# Mutating a minibinder against a halobacterial acyl-CoA dehydrogenase family protein

The target is an acyl-CoA dehydrogenase family protein from Halobacteria, possibly a single domain of it.

Target sequence: MGEIDRGFQTAMNWIGAGRIKIAASAVGSSQYLLDLATDYARDRETFGKPIGHRQGISFQLADLATDIEQVRQLYRYAAWKIDSGKRARKEESMAKLRGAQLNNDAADVAMQVYGGAGFMKDTPIERQYRSARVLRIFEGTDEIQKRTIARELI

Starting minibinder: MSEKYTKEERKQLRKLLKQAQKAYKALAEWIKKNKDDPEYDDRLDDYEEAARTIKNIKKALAQ

Predicted structure:
């Protein structure tokens, strides 16, 4: 293959593997935030009970845990299809679509559980929140992912 | 004025910008040459996706 063909192959590797890597990064970051938020919700008490016993907090943590697992299974399925020589374009786009959403949702849940105190400089939650922010450069493609998914269905 | 991203994060962003620009250029050349390819619409979506990533990184670096 010529120089242009090698450059195209590199581009395809970067873009194709990138969707799965973005989803995997969102899962890893969100899982760490969930673990921190869960520990905080268990340890902090108001009115004689851990704040994690309040349904408004516990339901948000449950939703986050569910979303994490959904994205985890989706990107693993996409990776399995690729490793098996199968077309995974739909699943790659699904994983990126939901991974970007998960990354933001996890940050919001952590903010609600921790409040302003959790985002003081140099705390573990503040450092992780800032790291998740870098993934936001991959946002703004929801309609592109949906277009790809729809094309695969039709 | 203090920057939104750390020095290490900005270095990572510049590396990602170069990678995205390489992909964007390679896709542009492919699209010009392969209008009849059955994957043409997929490559157009990839191209637009790369363009959006470039825009986001440049915005992040500009603060």
């Amino acid at each position: 293959m010529g120089e242009i063909d090698r450059g195209f192959q590199t581009a395809m590797n970067w873009i194709g593997a990138g969707r799965i890597k973005i989803a995997a990064s969102a899962v890893g970051s969100s899982q760490y935030l969930l673990d921190l938020a869960t520990d905080y919700a268990r340890d902090r008490e108001t009115f004689g009970k851990p704040i994690g016993h309040r349904q408004g907090i516990s339901f948000q943590l449950a939703d986050l845990a569910t979303d994490i697992e959904q994205v985890r299974q989706l990107y693993r399925y996409a990776a399995w299809k690729i490793d098996s020589g199968k077309r995974a374009r739909k699943e790659e786009s699904m994983a990126k679509l939901r991974g970007a959403q998960l990354n933001n949702d996890a940050a919001d849940v952590a903010m609600q559980v921790y409040g302003g105190a959790g985002f003081m400089k140099d705390t573990p939650i503040e450092r992780q929140y800032r790291s998740a922010r870098v993934l936001r450069i991959f946002e703004g493609t929801d309609e592109i992912q949906k277009r790809t998914i729809a094309r695969e269905l039709i | 004025m203090s920057e939104k991203y750390t020095k290490e994060e900005r270095k990572q962003l510049r590396k990602l910008l170069k990678q995205a620009q390489k992909a964007y250029k390679a896709l542009a050349e492919w699209i010009k040459k392969n209008k009849d390819d059955p994957e043409y619409d997929d490559r157009l979506d990839d191209y637009e996706e790369a363009a959006r990533t470039i825009k986001n990184i440049k915005k992040a670096l500009a603060q």

All structures and binding changes described here are computational predictions, not experimental observations.

1. E3S leaves predicted binding essentially unchanged. The binder's Glu3 lies in the loop ahead of helix 1 and has no lasting contact with the target, and the smaller, uncharged Ser3 only grazes the target's Arg133. The binder's Met1 also settles against the target's Tyr129, to no evident benefit. The starting sequence remains the working design.

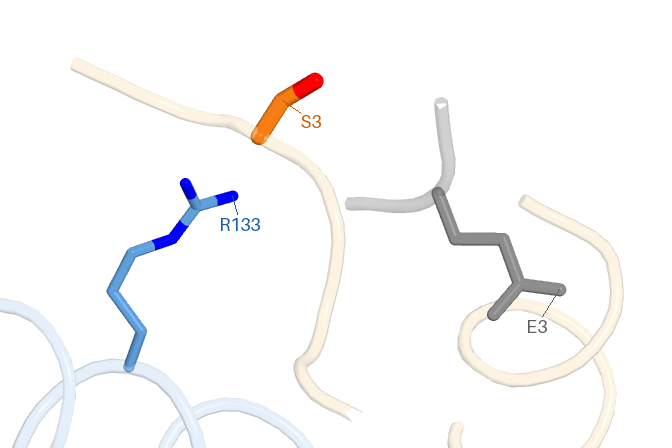
E3S near the target's Arg133, with the old binder laid onto the new pose, the old side chain in gray, the new one in orange and target residues in blue. The close-ups each come from a single predicted structure, whose polar contacts are dashed; the text goes by what most predictions agree on, which may be fewer bonds.

2. The Y5D mutant is predicted to bind about as well as the working design. In the same loop, the binder's Tyr5 rests against the target's Arg133 and Val134, whereas the short, charged Asp5 keeps neither contact. Either the ring contributes little, or a new salt bridge from the binder's Asp42 to the target's Arg89 offsets its loss. Tyr5 stays.

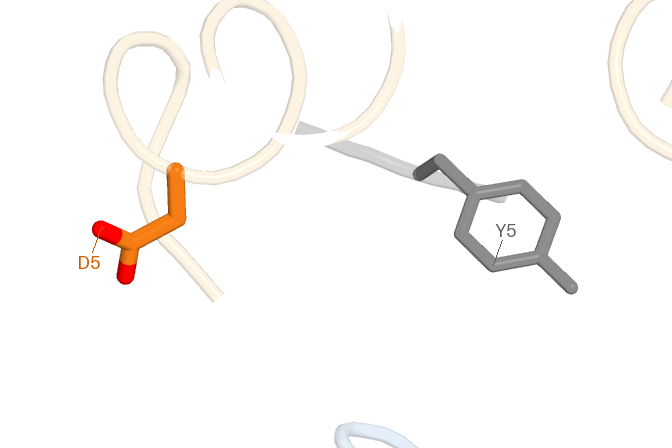
Y5D, with the old binder laid onto the new pose and no target residue near enough to be drawn.

3. With A26L, predicted binding holds level. The binder's Ala26, on helix 1, brushes the target's Gly7, Phe8 and Ala11. Leucine reaches farther and makes a proper nonpolar contact with Phe8, as does the binder's neighboring Leu27. However, Leu27 leaves the target's Ile15, and the binder's Ala23 leaves the target's Ala11. The added bulk seems to trade one set of contacts for another, and it is not kept.

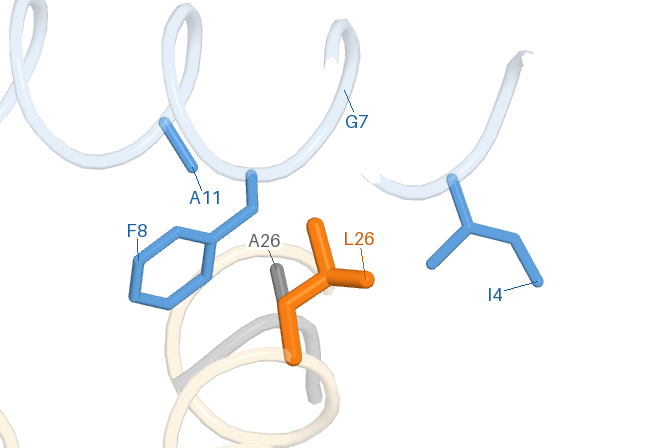
A26L beside the target's Ile4, Gly7, Phe8 and Ala11.

4. A20V brings neither a predicted gain nor a loss. Alanine and valine at this helix 1 position both lie against the target's Trp14. With valine present, the binder's Gln19 loses its hydrogen bond to that tryptophan and the binder's Ala23 loses touch with it, so the branched side chain may simply displace its neighbors. The working design retains Ala20.

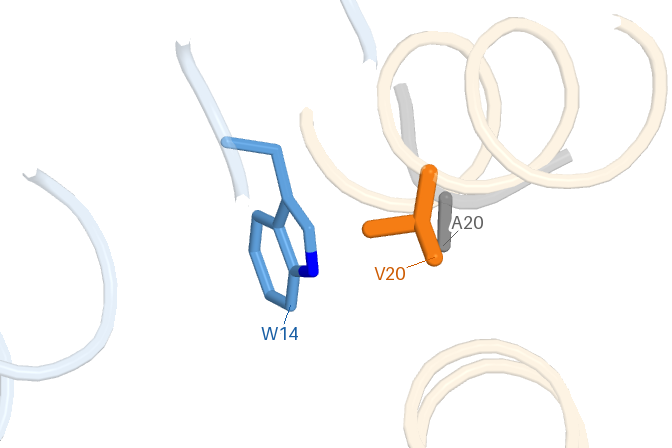
A20V against the target's Trp14.

5. Predicted binding is much the same after I57V. The binder's Ile57, late in helix 2, meets the target's Ile137, and valine preserves this hydrophobic contact despite being one carbon smaller. Elsewhere, the binder's Leu16 reaches the target's Trp14, while the binder's Arg52 gives up a salt bridge to the target's Glu143. Either branched residue appears adequate, and Ile57 stays.

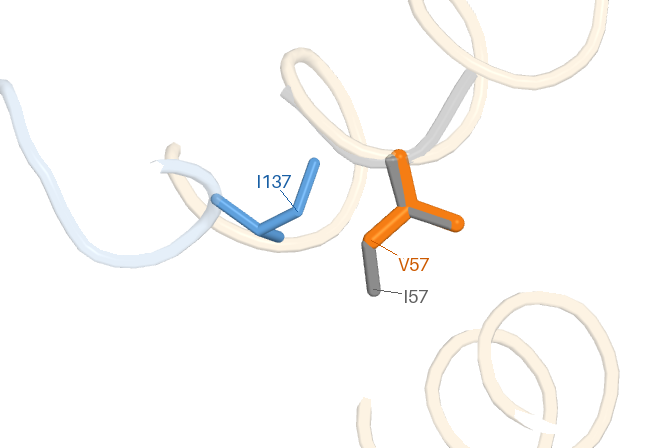
I57V next to the target's Ile137.

6. The E49K mutant is predicted to bind far more weakly. The binder's Glu49, in the middle of helix 2, forms salt bridges with the target's Arg19 and Lys96, hydrogen-bonds to its Gln145, and lies against its Thr141 and Ile144. Lysine loses all of this and places a positive charge near Arg19. Reversing a charge can cost twice, by removing an attraction and adding a repulsion, which probably explains the size of the loss. The mutation is dropped.

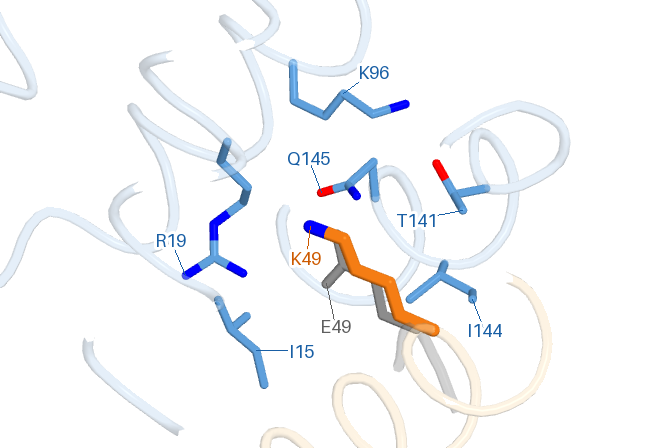
E49K among the target's Ile15, Arg19, Lys96, Thr141, Ile144 and Gln145.

7. A23I makes no appreciable difference to predicted binding. The binder's Ala23, on helix 1, faces a nonpolar patch formed by the target's Ala11, Trp14 and Ile15, and isoleucine touches the same residues. The binder's Ala20 loses its contact with Trp14, however, and its Gln19 loses the hydrogen bond there. The site seems to accept a larger hydrophobic residue without rewarding it, so Ala23 remains.

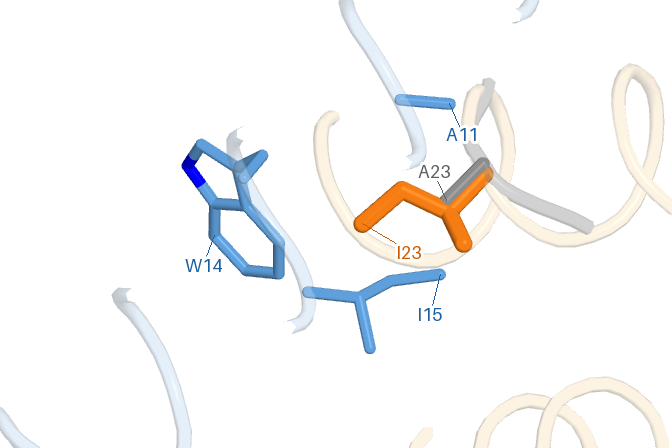
A23I facing the target's Ala11, Trp14 and Ile15.

8. For I31L, the prediction is again no real change. Neither isoleucine nor leucine at this position in the binder's helix 1 engages the target, and no contacts shift elsewhere. A neutral result is unsurprising for a swap between similar side chains outside the interface. The working design is unaltered.

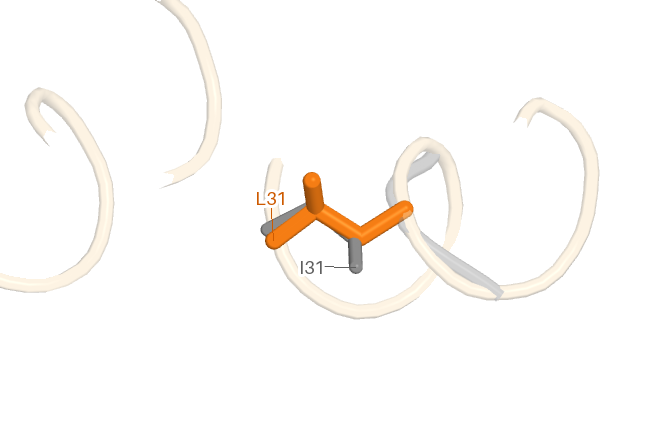
I31L, with no target residue within drawing range.

9. A23E produces a predicted loss. The binder's new Glu23 still touches the target's Trp14 and Ile15, but no longer its Ala11, and the carboxylate finds no charged partner. The binder's Gln19 and Ala20 contacts with Trp14 suffer, but they did so with isoleucine too, at no net cost. That comparison points to charge more than size: it is probably costly to draw an acid out of water onto this nonpolar patch. Ala23 is retained.

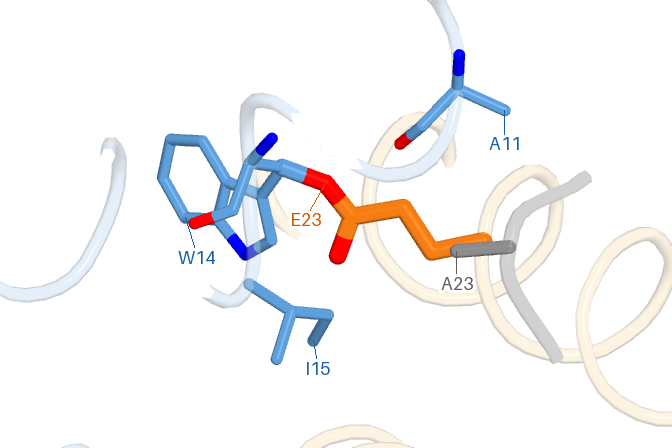
A23E at the target's Ala11, Trp14 and Ile15.

10. The R52H mutant is on a par with the working design in predicted binding. From helix 2, the binder's Arg52 hydrogen-bonds to the backbone of the target's Gly140, leans on its Thr141 and forms a salt bridge with its Glu143. The shorter histidine keeps only the Thr141 contact. The polar interactions therefore seem worth little, perhaps because water can replace them. The mutation is not adopted.

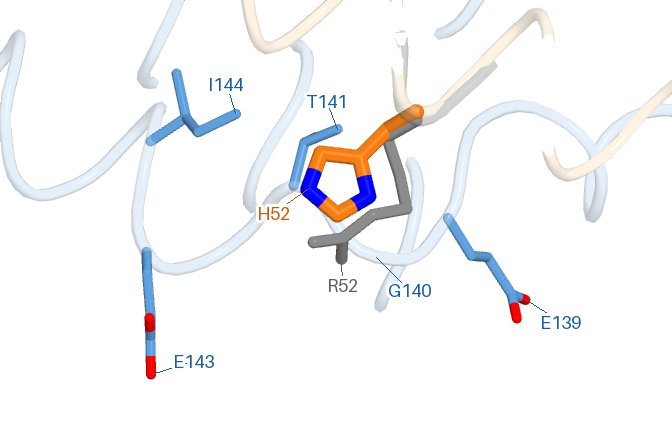
R52H beside the target's Glu139, Gly140, Thr141, Glu143 and Ile144.

11. K33E has no notable effect on predicted binding. The binder's Lys33, toward the end of helix 1, only skims the target's Ile4, and glutamate makes no persistent contact. Unlike the charge reversal at position 49, this one breaks no salt bridge with the target, which may be why it is tolerated. Lys33 stays.

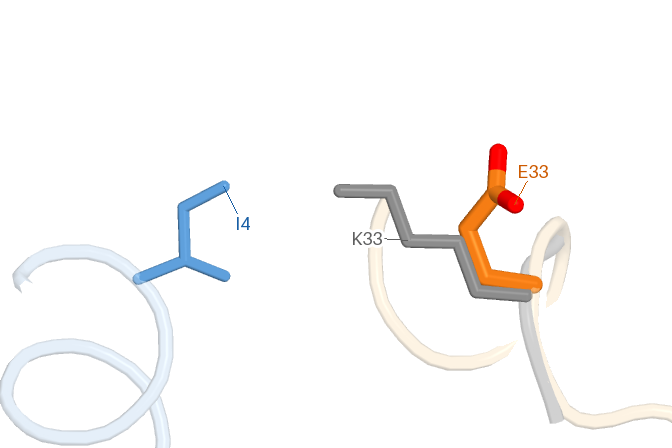
K33E near the target's Ile4.

12. With E48L, the binder is predicted to bind more weakly. Its Glu48, on helix 2, lies along the target's Ile144 and forms a salt bridge with the target's Arg147. Leucine might seem a good match for Ile144, but it makes only glancing contact with either residue and cannot pair with a charge. The binder's Asp45 also slips off Ile144, and its Thr53 off the target's Phe138. Losing both the salt bridge and the local fit is the likely cause, and the working design keeps Glu48.

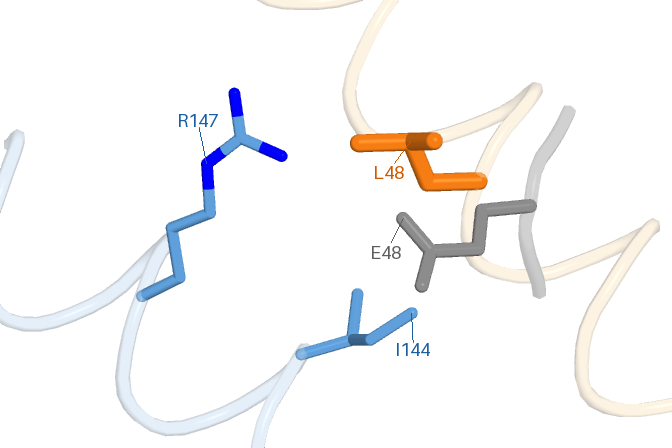
E48L alongside the target's Ile144 and Arg147.

13. R52G leaves the binding prediction about where it was. Glycine has no side chain, and the binder's position 52 now loses its hold on the target altogether, including the Thr141 contact that histidine preserved. Even glycine's tendency to loosen helices carries no visible penalty. The two mutants together suggest that Arg52 is dispensable, however well connected it looks. With nothing gained, it remains in place.

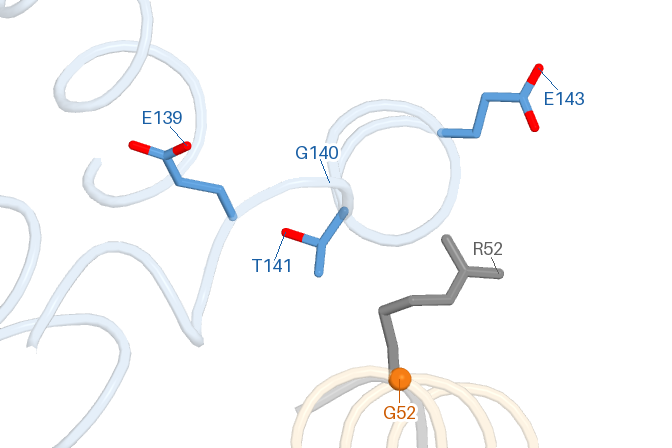
R52G by the target's Glu139, Gly140, Thr141 and Glu143.

14. Predicted binding neither rises nor falls appreciably with T53I. The binder's Thr53, on helix 2, touches the target's Phe138, and the more hydrophobic isoleucine reaches the target's Trp14 as well. Meanwhile, on helix 1, the binder's Ala23 comes away from Trp14, and both Ala23 and Leu27 lose the target's Ile15. What one helix gains the other appears to give up, and the mutation is set aside.

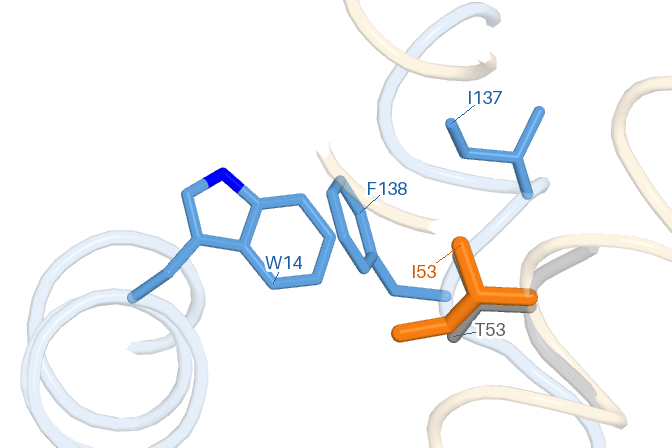
T53I with the target's Trp14, Ile137 and Phe138.

15. L27I gives a predicted gain. The binder's Leu27, on helix 1, contacts the target's Ile15, whereas Ile27 sits against the target's Met12. The binder's Asp46 also meets Met12, and its Leu13 reaches the target's Val134, although its Asp45 loses contact with the target's Ile144 and Thr148. Isoleucine is the same size as leucine but branches closer to the backbone, so a better-fitting shape is a plausible explanation. The salt bridge from the binder's Asp42 to the target's Arg89 also appears, but it did so in several neutral mutants and is unlikely to explain the gain alone. This mutant becomes the working design.

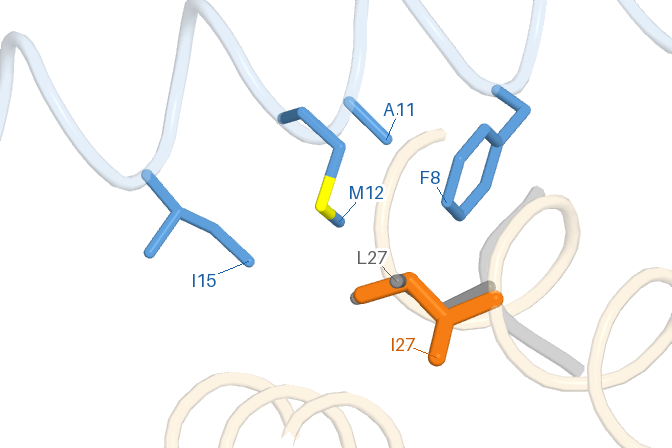
L27I among the target's Phe8, Ala11, Met12 and Ile15.

16. Added to the L27I design, R43A is predicted to bind more tightly. The binder's Arg43, early in helix 2, touches the target's Phe8 and Met12, but also holds a positive charge near the target's Arg89. Alanine keeps the Phe8 contact and removes that repulsion. Helix 1 also makes new contacts, with the binder's Ile27 reaching the target's Phe8 and Ala11, and the binder's Ala26 meeting the target's Gly7. Relief of repulsion and of crowding may both contribute, outweighing losses such as the salt bridge between the binder's Glu39 and the target's Arg87. The working design now carries L27I and R43A.

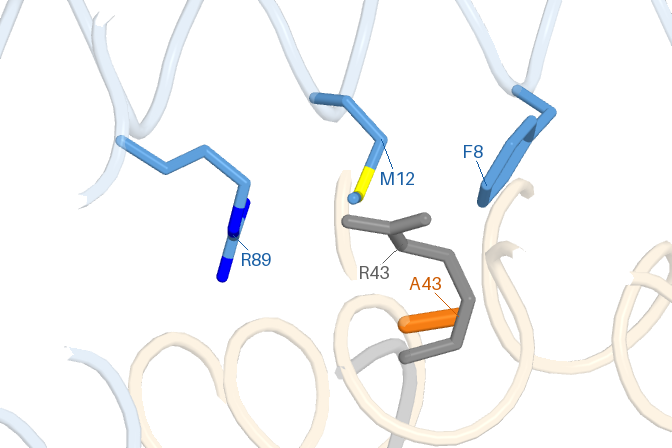
R43A near the target's Phe8, Met12 and Arg89.

17. Q19E is predicted to bind about as tightly as this double mutant. The binder's Gln19, on helix 1, rests against the target's Trp14 and hydrogen-bonds to it, and glutamate does both too. The two side chains have nearly the same shape and can each accept a hydrogen bond, which may explain why an acid is tolerated here but not at position 23. The mutation is not carried forward.

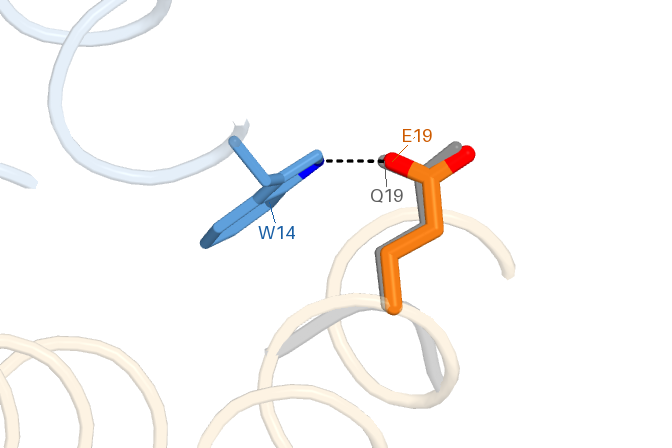
Q19E beside the target's Trp14.

The best design overall carries L27I and R43A. It shows a large predicted gain over the starting minibinder, and its interface is modeled with confidence.

Final sequence: MSEKYTKEERKQLRKLLKQAQKAYKAIAEWIKKNKDDPEYDDALDDYEEAARTIKNIKKALAQ

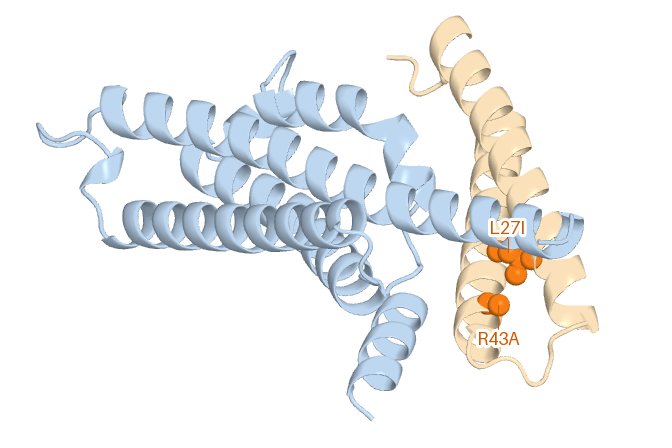
The whole final complex, with the target in pale blue, the binder in pale orange and the side chains that differ from the start as orange spheres.

For this target, the predictions favor a binder with an acidic stretch on helix 2. The binder's Glu49, paired with the target's Arg19 and Lys96, has the strongest support, followed by Glu48, paired with the target's Arg147. The binder's Asp42, Asp45 and Asp46 also form salt bridges to the target's arginines, though their individual importance is untested. Avoid a positive charge at position 49 or leucine in place of Glu48. At position 43, near the target's Phe8 and Arg89, small, neutral alanine is favored over arginine.

On helix 1, the predictions favor nonpolar side chains that fit the target's Phe8, Ala11, Met12, Trp14 and Ile15. Binder position 27 prefers isoleucine to leucine, while position 23 accepts alanine or isoleucine and should not be given glutamate. Extra hydrophobic bulk at binder positions 20, 23, 26 or 53 brings no predicted gain, and positions 3, 5, 19, 31, 33, 52 and 57 tolerate the substitutions tried. Matching the target's charge and shape appears to matter more than adding contacts.